Engineer: The target is the ribonuclease VapC from Cytophagales, and the binder is a 74-residue minibinder with two helices.

Target sequence: MLLLDTNILIDYLRGKQAAIEFIDSANKRRFAVNTVVVLELYNGCLNRAELTKIRRLLNGFMHFELNEAIAQAATRIGHSYALSHSVSAPDALIAATALVYNLELRTANLKDFRMIPGLKLSNALQ

Starting binder: NQQRQQQVEENRAFFEEHLRPMGANMMARFEADLAAARATGDPDDVAQAYEEFEAQRRAYIGLARQFERMLEQQ

In silico complex, binder last:
Amino acid sequence: MLLLDTNILIDYLRGKQAAIEFIDSANKRRFAVNTVVVLELYNGCLNRAELTKIRRLLNGFMHFELNEAIAQAATRIGHSYALSHSVSAPDALIAATALVYNLELRTANLKDFRMIPGLKLSNALQ
Amino acid sequence: NQQRQQQVEENRAFFEEHLRPMGANMMARFEADLAAARATGDPDDVAQAYEEFEAQRRAYIGLARQFERMLEQQ
Repeated sequence: MLLLDTNILIDYLRGKQAAIEFIDSANKRRFAVNTVVVLELYNGCLNRAELTKIRRLLNGFMHFELNEAIAQAATRIGHSYALSHSVSAPDALIAATALVYNLELRTANLKDFRMIPGLKLSNALQ
Repeated sequence: NQQRQQQVEENRAFFEEHLRPMGANMMARFEADLAAARATGDPDDVAQAYEEFEAQRRAYIGLARQFERMLEQQ
């Protein structure tokens, strides 16, 4: 099961061929988002048509709500990297979701996550 | 019916293959965290290890229940 970073879904909604082929070629139950990704997509909306497209896209995905385990894991990531890296709160929460649920995180920004131990990553740029 | 029943079993296998390594990783992490906590000699570290394990266990059980509900809707 793949946890999708926000940028892959933005690329899909903008009609980028690689993102469309990646998402449309598989059963949607293989894909996951968390609350942070959903909120970032809504924050990026310019009109109701985009909002409707997001809802239709996400309808078949696994949705992981934030919980106590994710909050604890995200806080540990923030503490461990406070002085050595700039791990943003959204990135810490996305990484924590992947760690708690043993998901592979698919992202275009591997450098933002590669320092986090035990995190399974795949590159969205290809 | 036969194709539907085969699809339900394939979906069940997919979910079980997800849960098995998740459960194993949860147990291995707890054992490591607990050993590390005991080595500090601080009872607050031991309590924290148990608290984190229980939160992860609740997340595991919650996901397993979600998978069962999805199988029932097929």

Where does the binder sit?

Analyst: On a surface that includes the target's M1, the basic pair R29 and R30, a strand carrying M62 and F64, a helix with E68, A69 and R76, and a patch around Y101 and N102. All structures and outcomes here are computed predictions, not laboratory measurements.

Engineer: Each trial edits the best binder so far, the baseline. What does M22->Y/E51->H do?

Analyst: Predicted binding is weaker. The binder's M22, on helix 1, rests against target Y101 and N102, while its E51, on helix 2, only grazes target Q72. Tyrosine may be too bulky at position 22, but the variant has no reliable placement, and either edit could be responsible.

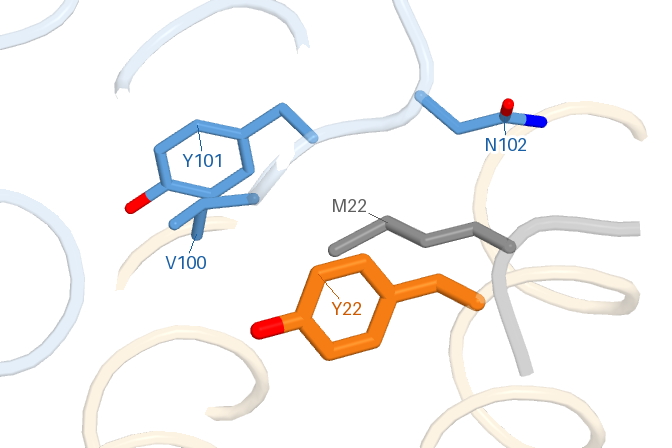
M22->Y near target V100, Y101 and N102, with the old side chain gray, the new one orange and target residues blue. Throughout, dashed lines are the polar contacts of just the one model drawn; a bond that most other predictions lack is treated as absent in the text.

Engineer: And R29->L/A55->S/R58->L?

Analyst: That is expected to hurt badly. Binder R29 lies near the like-charged target R76, so leucine could relieve repulsion. However, the edits also remove the charge behind binder R58's salt bridge to target E68, and put a polar serine where binder A55 meets target A69. Those costs may dominate, though the new contacts are uncertain.

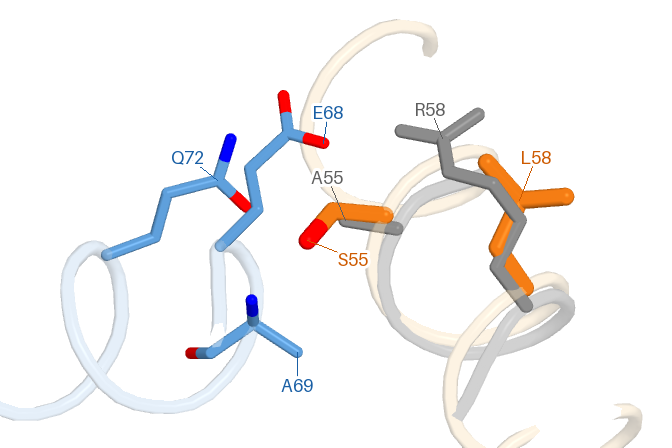
A55->S/R58->L laid onto the baseline's pose, beside target E68, A69 and Q72.

Engineer: What about P21->E/Q56->T/R57->L?

Analyst: Predicted binding is much weaker. Binder P21 just brushes target N102, binder Q56 does the same to target A69, and binder R57 has no lasting partner. These contacts don't explain the loss, and the variant's position is unresolved.

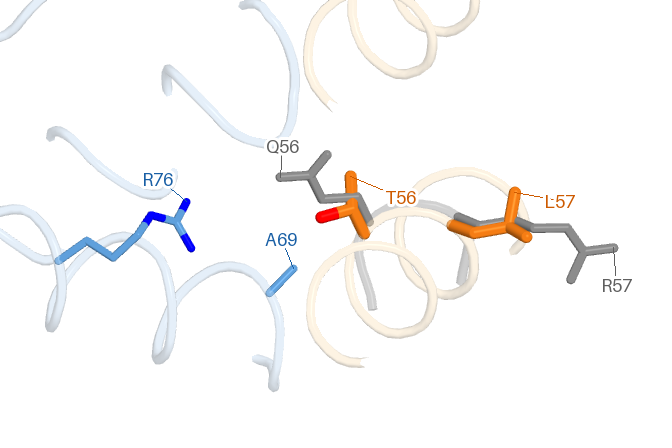
Q56->T/R57->L overlaid on the baseline's pose, with target A69 and R76.

Engineer: How does E51->R/F67->Y fare?

Analyst: It is expected to help greatly, and becomes the baseline. Binder R51 grazes target Q72, as the glutamate does. On helix 2, F67 lies against target M1 and M62, whereas tyrosine, with its added hydroxyl, keeps only M62. Binder Q66 also eases off that methionine. The gain isn't evident from these contacts, and neither edit can take sole credit.

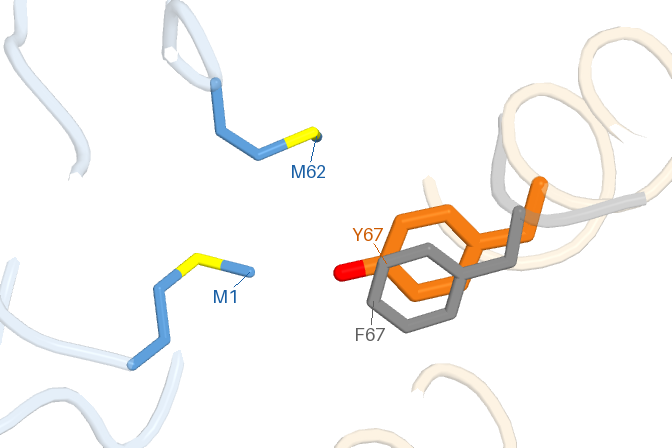
F67->Y beside target M1 and M62.

Engineer: From there, what does A35->R/Q56->L/Y67->F give?

Analyst: Far weaker predicted binding, with no dependable pose. Binder A35 makes no consistent contact and Q56 hardly reaches target A69, while binder Y67 leans on target M62. Losing the tyrosine may matter, but the accompanying edits obscure its share.

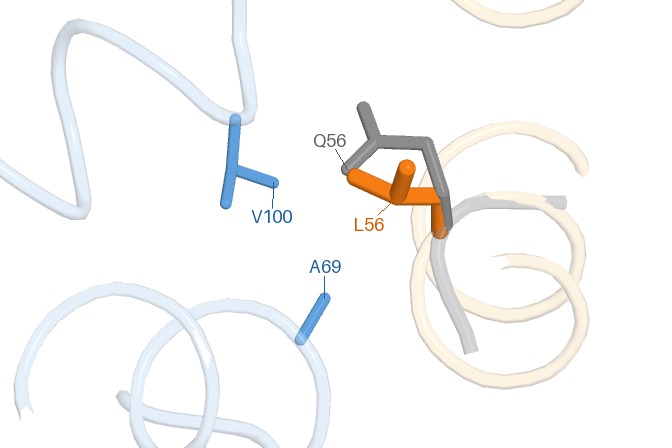
Q56->L placed on the baseline's pose, near target A69 and V100.

Engineer: And M22->N alone?

Analyst: It is predicted to be very harmful. Asparagine still touches target Y101 and adds a hydrogen bond to its backbone, but gives up methionine's contact with target N102. Elsewhere, binder F15 reaches target R29, and binder Q66 meets target M62 and bonds to the H63 backbone. The added contacts don't compensate, perhaps because burying a polar amide at position 22 is costly.

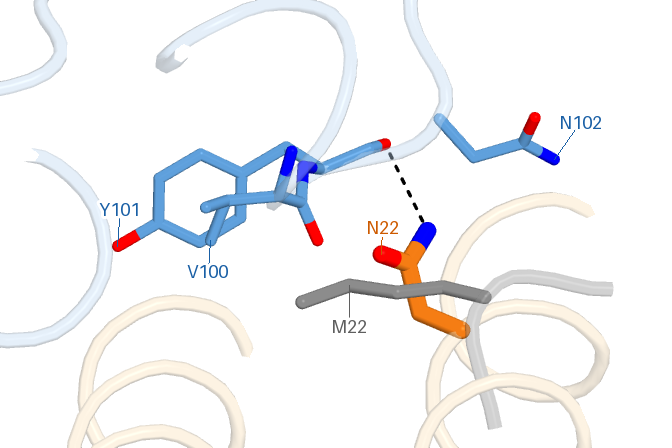
M22->N with target V100, Y101 and N102.

Engineer: What happens with N11->D/Q56->N/Y67->M?

Analyst: The set is predicted to be harmless but no improvement, so the baseline stays. On helix 1, N11 hydrogen-bonds to target R29; aspartate forms salt bridges with target R29 and R30 and a hydrogen bond to N27. Binder N56 skims target A69 and V100, and binder M67 only skims target M1 and M62. Binder F15 and Q66 gain contacts, while F14 leaves target R29. Better charge pairing may be offset by looser packing.

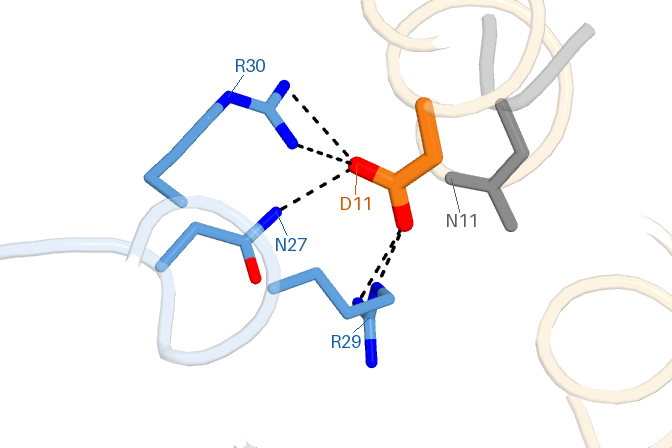
N11->D among target N27, R29 and R30.

Engineer: How about M22->A/Q66->M?

Analyst: Predicted binding is much weaker. Alanine is probably too small to replace methionine against target Y101 and N102. Binder Q66, on helix 2, has only a glancing contact with target M62, and the variant's placement is too uncertain to show what methionine does there.

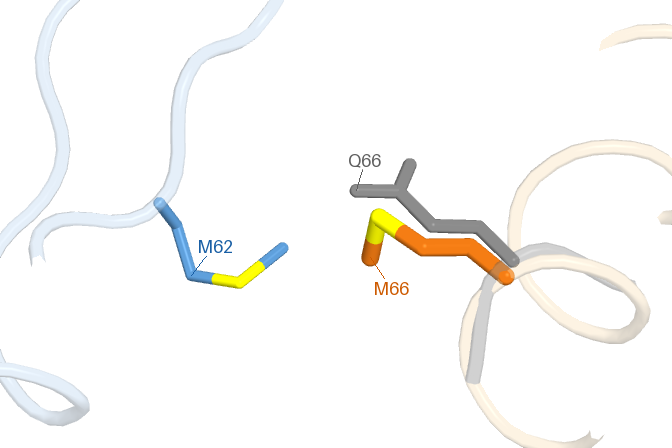
Q66->M laid onto the baseline's pose, next to target M62.

Engineer: And N11->Y/M22->I/Q56->T?

Analyst: Those are expected to hurt severely, and no clear pose emerges. Tyrosine may not reproduce binder N11's hydrogen bond to target R29. Isoleucine stays nonpolar but changes the shape facing target Y101, and threonine, near target A69, generally suits a helix less well than glutamine. Any of these could contribute.

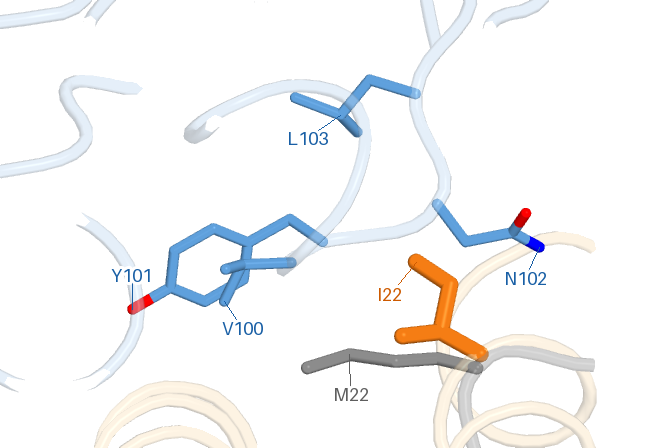
M22->I overlaid on the baseline's pose, with target V100, Y101, N102 and L103.

Engineer: What does H18->F/R29->Y/L63->V do?

Analyst: It is predicted to be strongly harmful. Binder H18, on helix 1, nestles against target M1 and L103 and hydrogen-bonds to the Y101 backbone, a bond phenylalanine's side chain cannot make. Valine shortens binder L63, which also touches target Y101. These losses plausibly outweigh removing binder R29's charge near target R76, though the new arrangement is unknown.

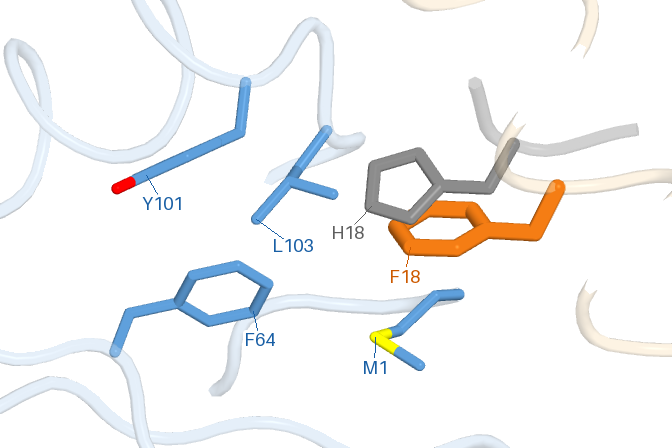
H18->F near target M1, F64, Y101 and L103.

Engineer: And N11->W by itself?

Analyst: Predicted binding is far weaker. A compact amide bonded to target R29 becomes a large ring, and the binder no longer has a well-defined position. This spot seems to suit a small polar side chain, which also fits the aspartate and tyrosine trials.

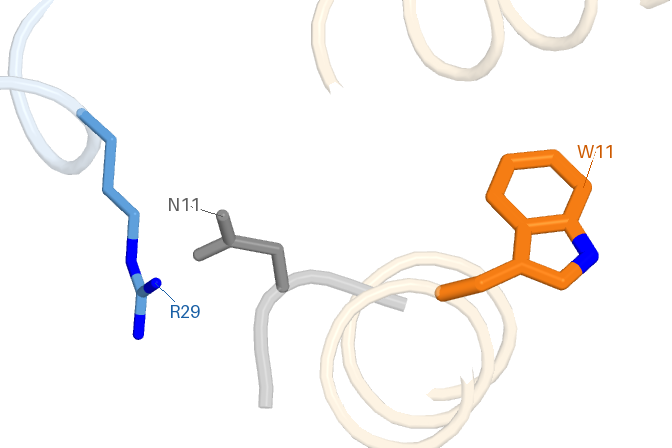
N11->W placed on the baseline's pose, beside target R29.

Engineer: What about P21->E by itself?

Analyst: Predicted binding is stronger, and the edit joins the baseline. Glutamate, like proline, only brushes target N102. Binder N11 shifts its hydrogen bonding from target R29 to N27 and R30, binder M70 replaces F14 as a contact for target R29, and binder M22 leaves target N102. Removing a proline may make helix 1 more regular. The result also points to the edits at positions 56 and 57 as the likelier trouble in the earlier combination, although that baseline differs.

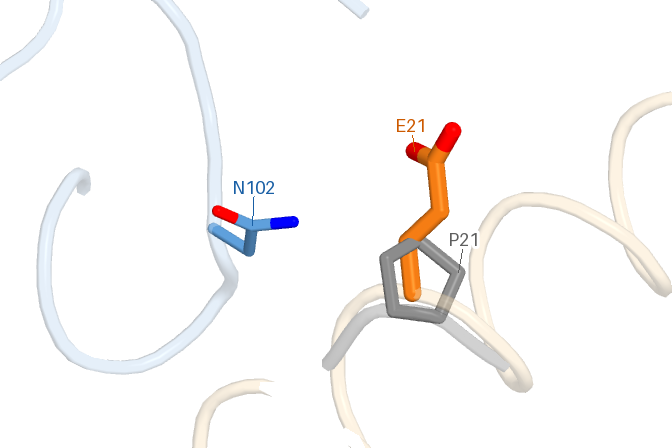
P21->E next to target N102.

Engineer: How does F14->Q/H18->Q compare?

Analyst: It is expected to hurt a great deal. Binder F14, on helix 1, presses against target M1 and R30, which glutamine scarcely reaches. Binder Q18 keeps target M1 but lacks histidine's bond to the target Y101 backbone. Binder N11 also loses its bond to target R30, though M22 picks up target V100. One or both rings appear important.

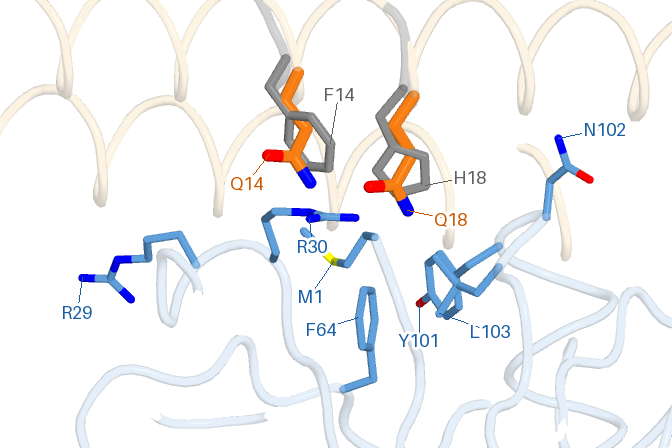
F14->Q/H18->Q with target M1, R29, R30, F64, Y101, N102 and L103.

Engineer: And A59->G?

Analyst: That is predicted to be very harmful. Alanine's methyl group, on helix 2, sits against target Y101, while glycine only grazes target Y101 and N67. Binder Q66 gains a bond to the target H63 backbone, but lost packing and a more flexible helix probably cost more.

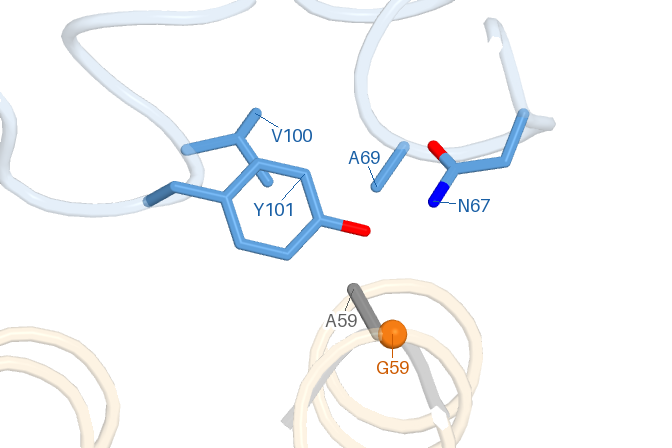
A59->G near target N67, A69, V100 and Y101.

Engineer: What comes of F15->Y/M22->V/Y67->M?

Analyst: The combination is predicted to be helpful and becomes the baseline. Binder F15, on helix 1, has no stable contact, whereas tyrosine lies against target M1, R29 and M62. Binder V22 preserves the contact with target Y101, and binder M67 the one with target M62. The binder's N11, H18 and Q66 add packing against target R29, N102 and M62 respectively, while M70 loses its packing against target R29. The new tyrosine is a plausible source of the gain, but no variant isolates it.

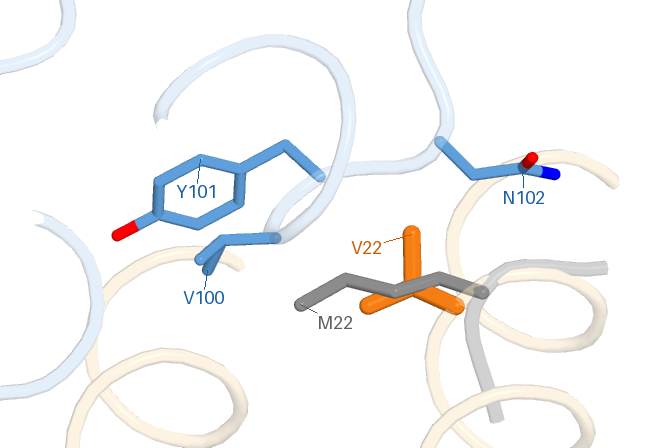
M22->V beside target V100, Y101 and N102.

Engineer: And R29->S/A59->G?

Analyst: Predicted binding is weaker. Binder R29 now just skims target L99, and serine has no regular partner. Glycine again loosens the contact with target Y101, the likely cause given its effect alone. Binder N11 trades bonds to target N27 and R30 for one to target R29, which also regains binder F14 but loses its bond to the binder's M70 backbone.

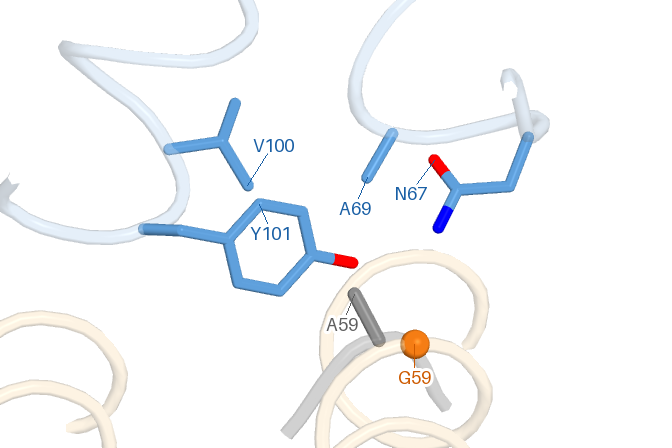
A59->G with target N67, A69, V100 and Y101.

Engineer: Which design ranks highest overall?

Analyst: The one carrying F15->Y/P21->E/M22->V/E51->R/F67->M relative to the start. Its predicted binding is far stronger, and its interface is modelled with confidence.

Final binder: NQQRQQQVEENRAFYEEHLREVGANMMARFEADLAAARATGDPDDVAQAYREFEAQRRAYIGLARQMERMLEQQ

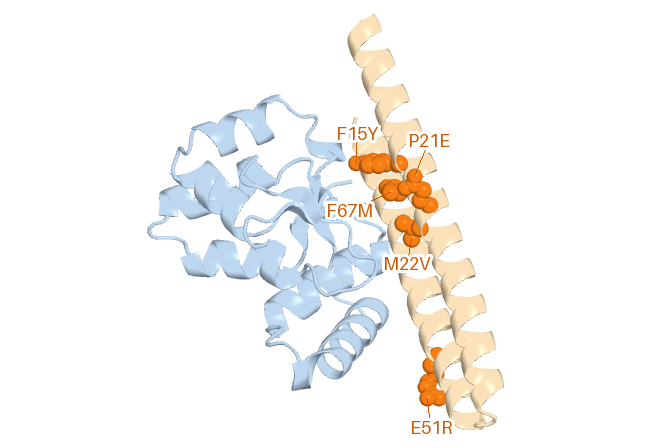
The whole final complex, with the target pale blue, the binder pale orange and side chains that differ from the start as orange spheres.

Engineer: So what does this target want from a binder?

Analyst: The predictions favor nonpolar packing around target Y101: alanine at binder position 59, leucine at 63 and valine or methionine at 22, with histidine at 18 bonding to the target backbone. Around target M1, R29 and R30, they favor a small polar residue at binder position 11 and aromatics at 14 and 15. Target M62 is covered by binder Q66, M70 and a methionine or tyrosine at 67, while binder E52 and R58 pair with target R76 and E68. Glutamate is preferred to proline at binder position 21.

The clearest things to avoid in the binder are tryptophan at 11, asparagine at 22 and glycine at 59, each predicted to be very harmful alone. Replacing the residues at 14, 18, 58 or 63 also looks risky, though that evidence comes from combined edits.